# Reading a nanobody interface on an acetyltransferase

The surface this nanobody covers is a patch of strands, loops and helices that mixes aromatic, aliphatic and charged side chains. It belongs to ribosomal-protein-alanine N-acetyltransferase from an Anaerolineae bacterium, and the sequence shown may be one domain of that protein. All structures here are models, so every effect on binding is computed rather than measured.

Target: MTEADLDEVLEIERRSFAQPWSARAFRSEISLPYALYLVARPAKGAPPTRTIRLWPPRKGRETTPRPPVVGYAGVQWILDEGHITTLAVHPAYRRRGIGALLLLNLAERARERGVTRLTLEVRVSNQAAQRLYEAFGFRVEGRRLRYYADGEDAWIMWSERLDAPESLARLERLRQKFESRWHAEGTLSGGKARDAYPGTGNLV

Starting nanobody: QVQLQESGGGLVQAGGSLRLSCVASGRSIEYDLMVWFRQAPGKERKFVAAIRDDVAGSAESVKGRFTISRDNAKNTVHLQMNSLKPEDTAVYYCHSLDLAYREAYWGKGTQVTVSS

A model of the two together, with the target as the first chain:
Amino acid sequence: MTEADLDEVLEIERRSFAQPWSARAFRSEISLPYALYLVARPAKGAPPTRTIRLWPPRKGRETTPRPPVVGYAGVQWILDEGHITTLAVHPAYRRRGIGALLLLNLAERARERGVTRLTLEVRVSNQAAQRLYEAFGFRVEGRRLRYYADGEDAWIMWSERLDAPESLARLERLRQKFESRWHAEGTLSGGKARDAYPGTGNLV
Amino acid sequence: QVQLQESGGGLVQAGGSLRLSCVASGRSIEYDLMVWFRQAPGKERKFVAAIRDDVAGSAESVKGRFTISRDNAKNTVHLQMNSLKPEDTAVYYCHSLDLAYREAYWGKGTQVTVSS
Repeated sequence: MTEADLDEVLEIERRSFAQPWSARAFRSEISLPYALYLVARPAKGAPPTRTIRLWPPRKGRETTPRPPVVGYAGVQWILDEGHITTLAVHPAYRRRGIGALLLLNLAERARERGVTRLTLEVRVSNQAAQRLYEAFGFRVEGRRLRYYADGEDAWIMWSERLDAPESLARLERLRQKFESRWHAEGTLSGGKARDAYPGTGNLV
Repeated sequence: QVQLQESGGGLVQAGGSLRLSCVASGRSIEYDLMVWFRQAPGKERKFVAAIRDDVAGSAESVKGRFTISRDNAKNTVHLQMNSLKPEDTAVYYCHSLDLAYREAYWGKGTQVTVSS
């Protein structure tokens, strides 16, 4: 996600959340060395649009015409704990696996940075998001009372350990499932040091 | 909704210590990601330390010298700075990301000057 993406991101944000993030909040977040924000765009000329490209790419540079942003997601990390800050898909593109693609890529990139578990808050009323997270091995481990501005509670969900064999196998199965339906940029790359945290490999 | 106010900056000799405070008002920051940044003259703003719940971390350049902590009863975040060096001279900013209210907040900053 870059400054050039923000107008399109904010359009989705306003359609997705009663309390949309401001442009200022997004600019602050995309500049943080301990955060990663992805945007998803359909591949141009793919009928049906089965190819989604993520920015920034994992490796290399892709130069394509800029089809519209259809989704975005973000993660922040401290030590080995990642916190999913947002995940949204444009209403016209929902139920096509784009949310799952974004989450898969966030989990993989977080793991490459030494993150071993992910956490998030989700509205207790948001069953669609909860089902998505459960399919990725997240489980409810707590509740924050009246967490949201409108007084709704949040579930606190935690992933399994991202580096566990069972977790890697789940992510691989999910990758194959979505790659057979959608072509995603930034295939999983090995060889990055796990100590890529801002300031240290372990913030203990 | 949230206002952040830093304090505790000043002039200190190399090897000395300072304790910065960031007091939040308007709402509890208990669940926020709280971050200290610093900006040296003519430089970009840089990450110093962050805390979320009980998990805290710092930049490599200050590891072992700076410690971030939280006092939820006072709605306050602290930065304990020990073994200060001239290169630590900067304006120190407190930052909060509020995921529930979907807003980011910055303090006005506090000047830290370390003399050789």

Numbering is sequential along each chain, with no antibody scheme. Every substitution is in the nanobody, and each mutant is made from and compared with the running best, initially the starting design.

## Mutant 1: I51->M

Problem: What does flexible methionine do in place of this CDR2 isoleucine?

Solution: Computed binding stays about level. Both side chains only graze target I78, so little changes at the interface. The starting design remains the running best.

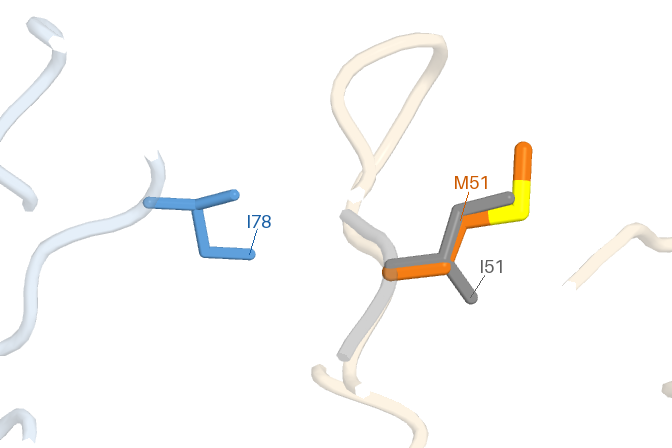
I51->M near target I78, with the old side chain gray, the new one orange and target residues blue. Dashes in these pictures mark polar contacts in a single prediction; only those that persist from model to model count as bonds in the text.

## Mutant 2: S58->A

Problem: What happens when this CDR2 serine loses its hydroxyl?

Solution: The model predicts little change in binding. Serine brushes target P198, G199 and T200, while alanine brushes L203. Neither makes a firm contact, and S58 stays.

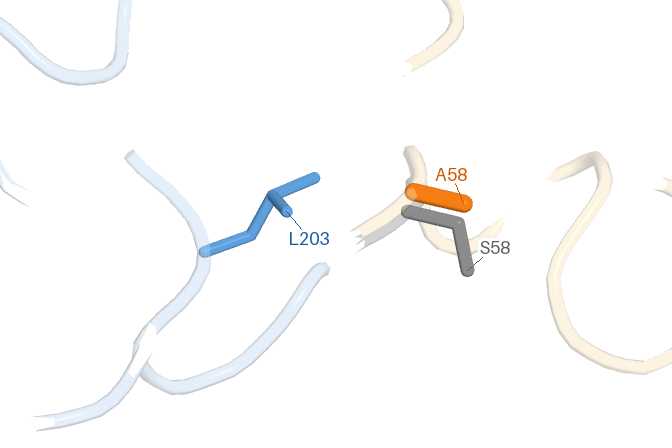
S58->A near target L203.

## Mutant 3: D53->G

Problem: How does removing an acidic CDR2 side chain affect binding?

Solution: Computed binding holds steady. The salt bridge to target R144 disappears, and glycine makes no lasting contact. Elsewhere, binder V55 gains target E81 and binder F47 loses target P33. The bridge appears dispensable, but the substitution is not adopted.

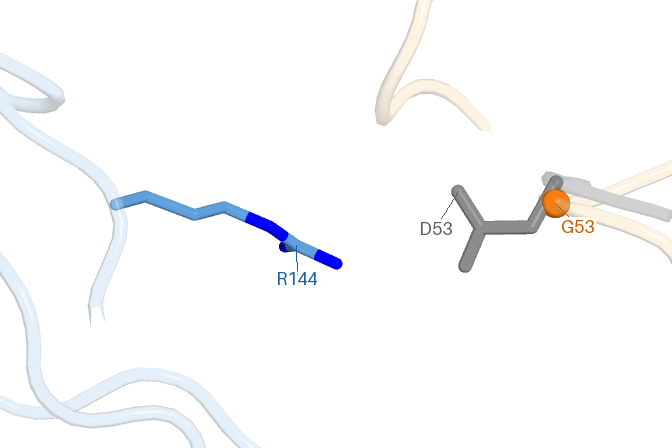
D53->G near target R144.

## Mutant 4: R52->I

Problem: What follows when a CDR2 arginine becomes a branched hydrocarbon?

Solution: This is predicted to diminish binding sharply. Arginine both lies against target H83 and hydrogen-bonds to it. Isoleucine touches H83 and I78 but cannot form that bond, suggesting that nonpolar contact alone is insufficient. R52 stays.

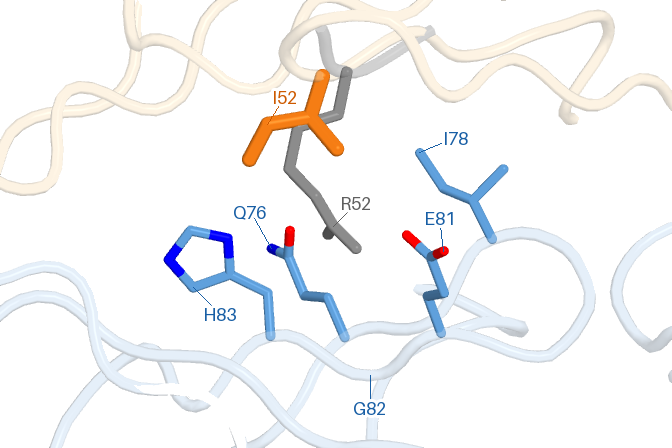
R52->I with target Q76, I78, E81 and H83.

## Mutant 5: R52->Y

Problem: How does tyrosine fare at the same position?

Solution: Computed binding goes down. Tyrosine rests on target H83 but hydrogen-bonds to E121 and R144 instead. Those bonds may explain why it costs less than isoleucine, though they do not make up for arginine, which is retained.

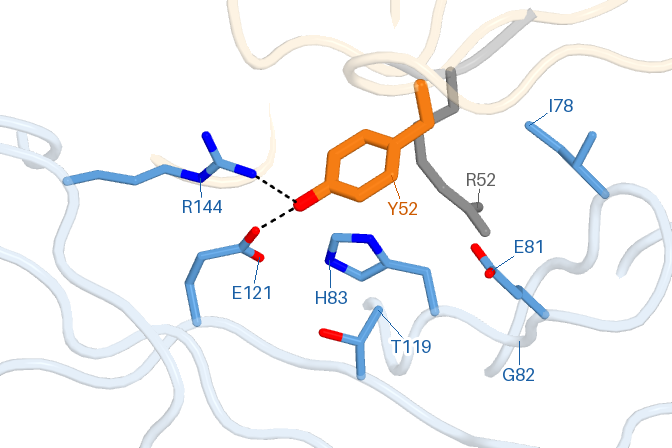
R52->Y with target H83, E121 and R144.

## Mutant 6: Y101->I

Problem: What is the effect of trading this CDR3 ring for an aliphatic group?

Solution: The mutant is about as likely to bind, by the model. Tyrosine sits against target A149, whereas isoleucine only skims A149 and Q19. Binder F37 gains target Y34 and binder W106 hydrogen-bonds to target S28, but binder R52 nears the like-charged target R144. These changes may offset one another. Y101 stays.

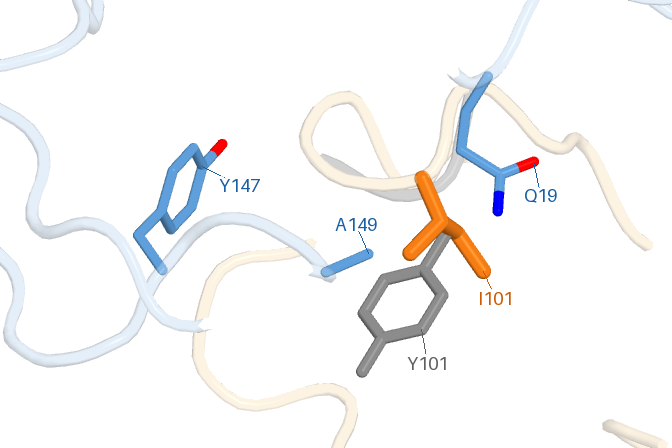
Y101->I with target Q19, Y147 and A149.

## Mutant 7: L97->Q

Problem: What does a polar amide do in place of this CDR3 leucine?

Solution: It is predicted to boost binding. Leucine presses against target W21 and E29, while glutamine hydrogen-bonds to E29 and Q76, probably a better match for those polar groups. In the binder framework, F47 exchanges target P33 for Y197, and F37 loses target L32. This mutant becomes the running best.

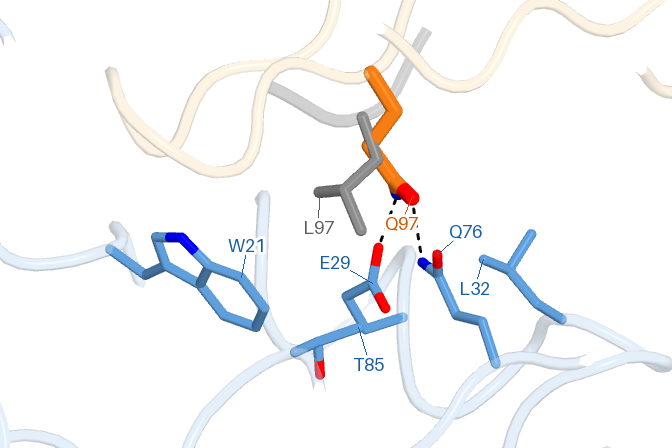
L97->Q with target W21, E29 and Q76.

## Mutant 8: S58->D

Problem: How does a negative charge at position 58 affect binding?

Solution: Computed binding hardly moves. Serine's faint touch on target L203 gives way to no stable contact, the nanobody shifts, and its F47 loses target Y197. As with alanine, the position seems to contribute little. S58 stays.

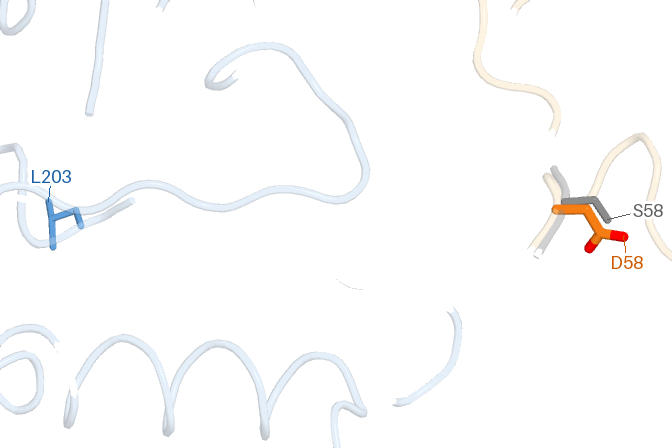
S58->D near target L203.

## Mutant 9: V55->L

Problem: What comes of lengthening this CDR2 valine to leucine?

Solution: Predicted binding is essentially unchanged. In the running best, valine contacts target I78. Leucine also reaches E81, but to no evident benefit, so it is not carried forward.

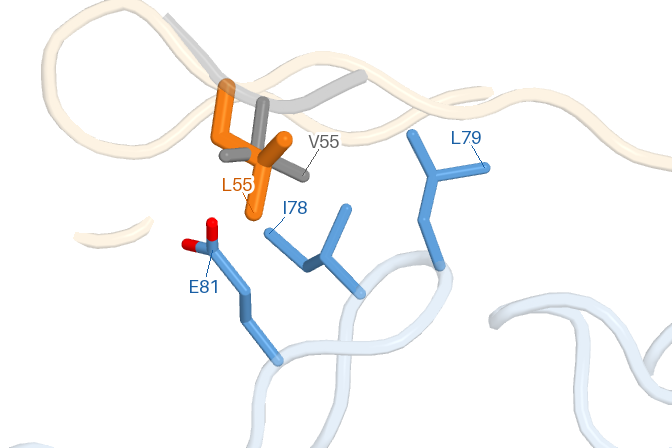
V55->L with target I78, L79 and E81.

## Mutant 10: R52->S

Problem: How does a small polar residue fare in place of R52?

Solution: The mutant is much less likely to bind, by the model. Arginine now hydrogen-bonds to target Q76 as well as H83, and serine keeps no steady contact. The nanobody shifts: its L33, F47 and V55 lose target Y34, Y197 and I78, respectively, while its F37 gains Y34 and its L99 gains H83. All three replacements suggest that arginine's reach and hydrogen bonding matter together. R52 stays.

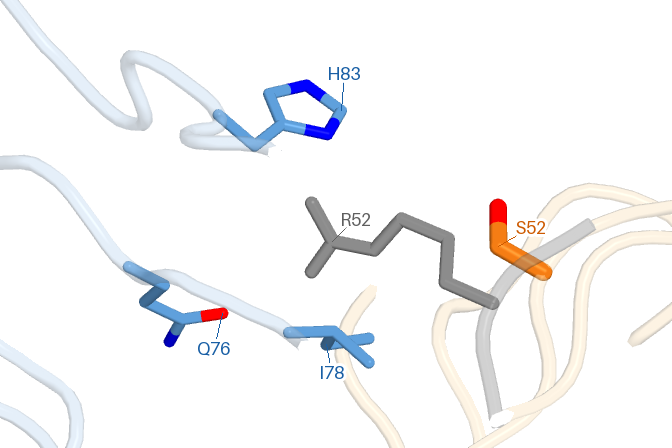
R52->S with target Q76, I78 and H83.

## Mutant 11: V55->I

Problem: What happens with isoleucine, leucine's isomer, at position 55?

Solution: Computed binding goes up. Isoleucine extends valine's contact with target I78 to L79 and E81. Leucine is the same size but misses L79, so the advantage probably lies in shape, with isoleucine branching next to the backbone. This mutant is the new running best.

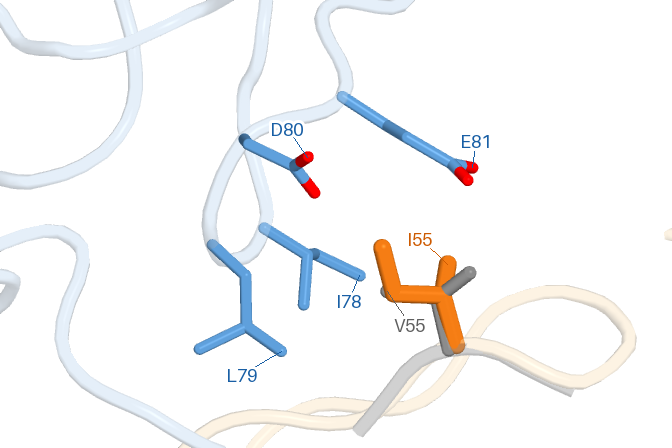
V55->I with target I78, L79 and E81.

## Mutant 12: A100->G

Problem: What does removing this CDR3 methyl group do?

Solution: The mutant is more likely to bind, by the model. Alanine leans on target Y147 and Y148. Glycine instead forms a backbone hydrogen bond to Y147, and neighboring binder Y101 picks up Y148. Glycine's small size and flexibility may let the loop settle more favorably. G100 joins the running best.

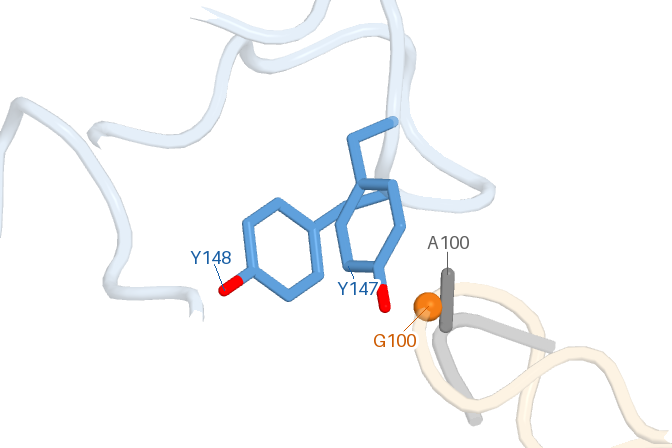
A100->G with target Y147 and Y148.

## Mutant 13: L99->P

Problem: How does proline perform in place of this CDR3 leucine?

Solution: Computed binding goes down steeply. Leucine nestles against target T85, whereas proline only grazes H83, T85 and Y147. The nanobody moves, and although its V35 gains target Y34, its I55 loses L79 and its R102 loses a hydrogen bond to the Q19 backbone. Proline's short, rigid ring probably fits poorly. L99 stays.

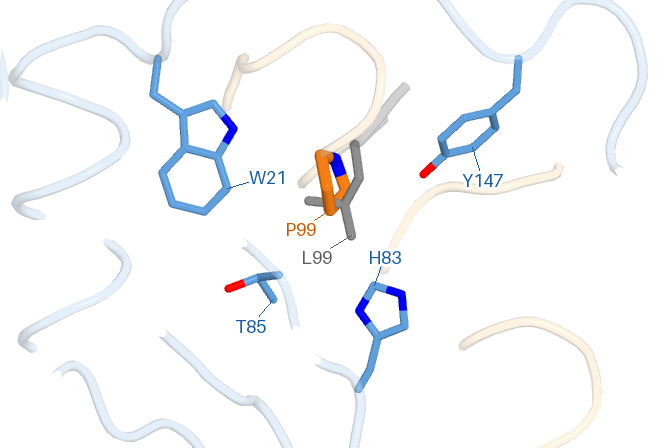
L99->P with target H83, T85 and Y147.

## Mutant 14: L99->R

Problem: What does a long, positive side chain do at position 99?

Solution: It is predicted to diminish binding greatly. Arginine keeps the contact with target T85 and adds a hydrogen bond to Q76, yet the nanobody shifts. The contacts alone do not explain the loss. Together with proline, this suggests a site suited to leucine's size and nonpolar shape, and L99 is kept.

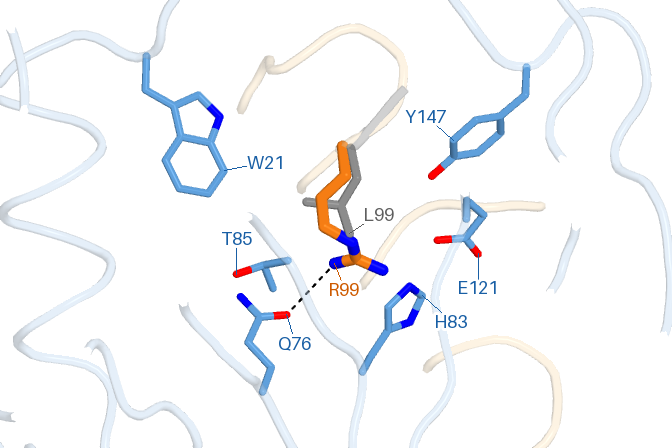
L99->R with target Q76, H83 and T85.

## Mutant 15: I51->P

Problem: What follows from placing proline at position 51 in CDR2?

Solution: This mutant is far less likely to bind, by the model, which cannot place it on the target with confidence. Isoleucine only brushes target I78 and methionine is tolerated, so the cause may be backbone distortion next to binder R52. I51 stays.

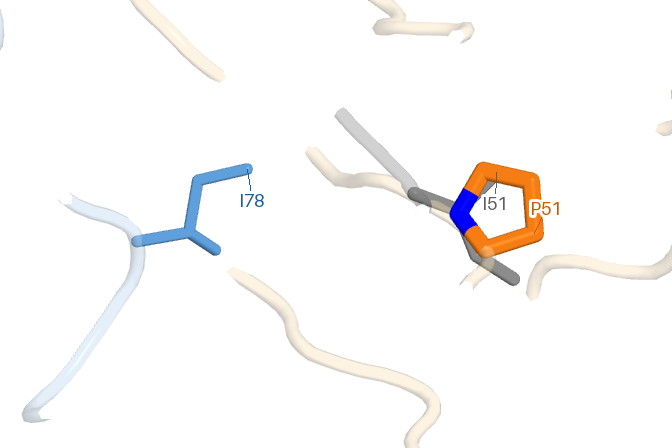
I51->P near target I78.

## Mutant 16: I51->M

Problem: How does methionine fare now that the running best carries I55, Q97 and G100?

Solution: Computed binding again stays about the same. Either residue makes only glancing contact with target I78, and methionine, unlike proline, leaves the backbone unconstrained. The running best is unchanged.

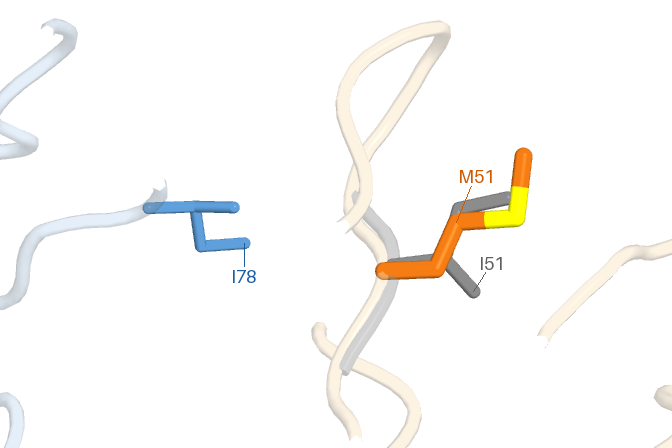
I51->M near target I78.

## What this target wants from a binder

The best design overall combines L97->Q, V55->I and A100->G. It is much more likely to bind than the starting nanobody, by the model, and its interface is predicted with confidence.

Final nanobody: QVQLQESGGGLVQAGGSLRLSCVASGRSIEYDLMVWFRQAPGKERKFVAAIRDDIAGSAESVKGRFTISRDNAKNTVHLQMNSLKPEDTAVYYCHSQDLGYREAYWGKGTQVTVSS

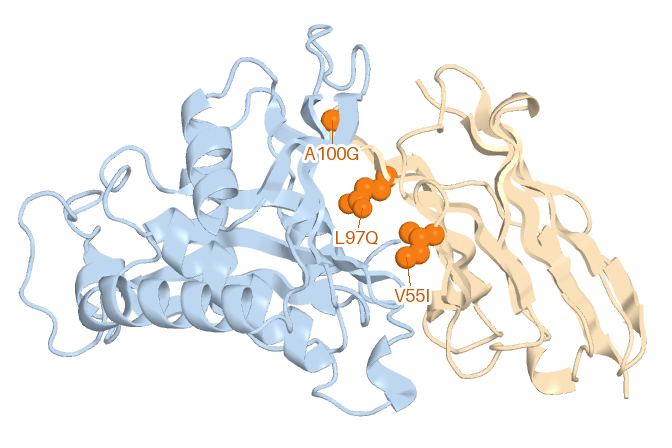
The whole final complex, with the target pale blue, the binder pale orange and side chains that differ from the start as orange spheres.

In CDR2, the predictions favor arginine at 52, hydrogen-bonding to target Q76 and H83, and isoleucine at 55, covering I78, L79 and E81. In CDR3, they favor glutamine at 97 for target E29 and Q76, leucine at 99 against T85, and glycine at 100 for a backbone bond to Y147.

Other modeled contacts are untested by substitution. Binder R102 forms a salt bridge with target E13 and lies against F17, Q19 and W21. Binder Y31 meets target R144 and Y147, while binder L33, F37 and F47 cover the patch formed by target L32, Y34 and Y197.

Binder positions 53, 58 and 101 tolerate the substitutions tried, as does 51 with methionine. The predictions argue against proline at 51 or 99, arginine at 99, and exchanging R52 for isoleucine, serine or tyrosine.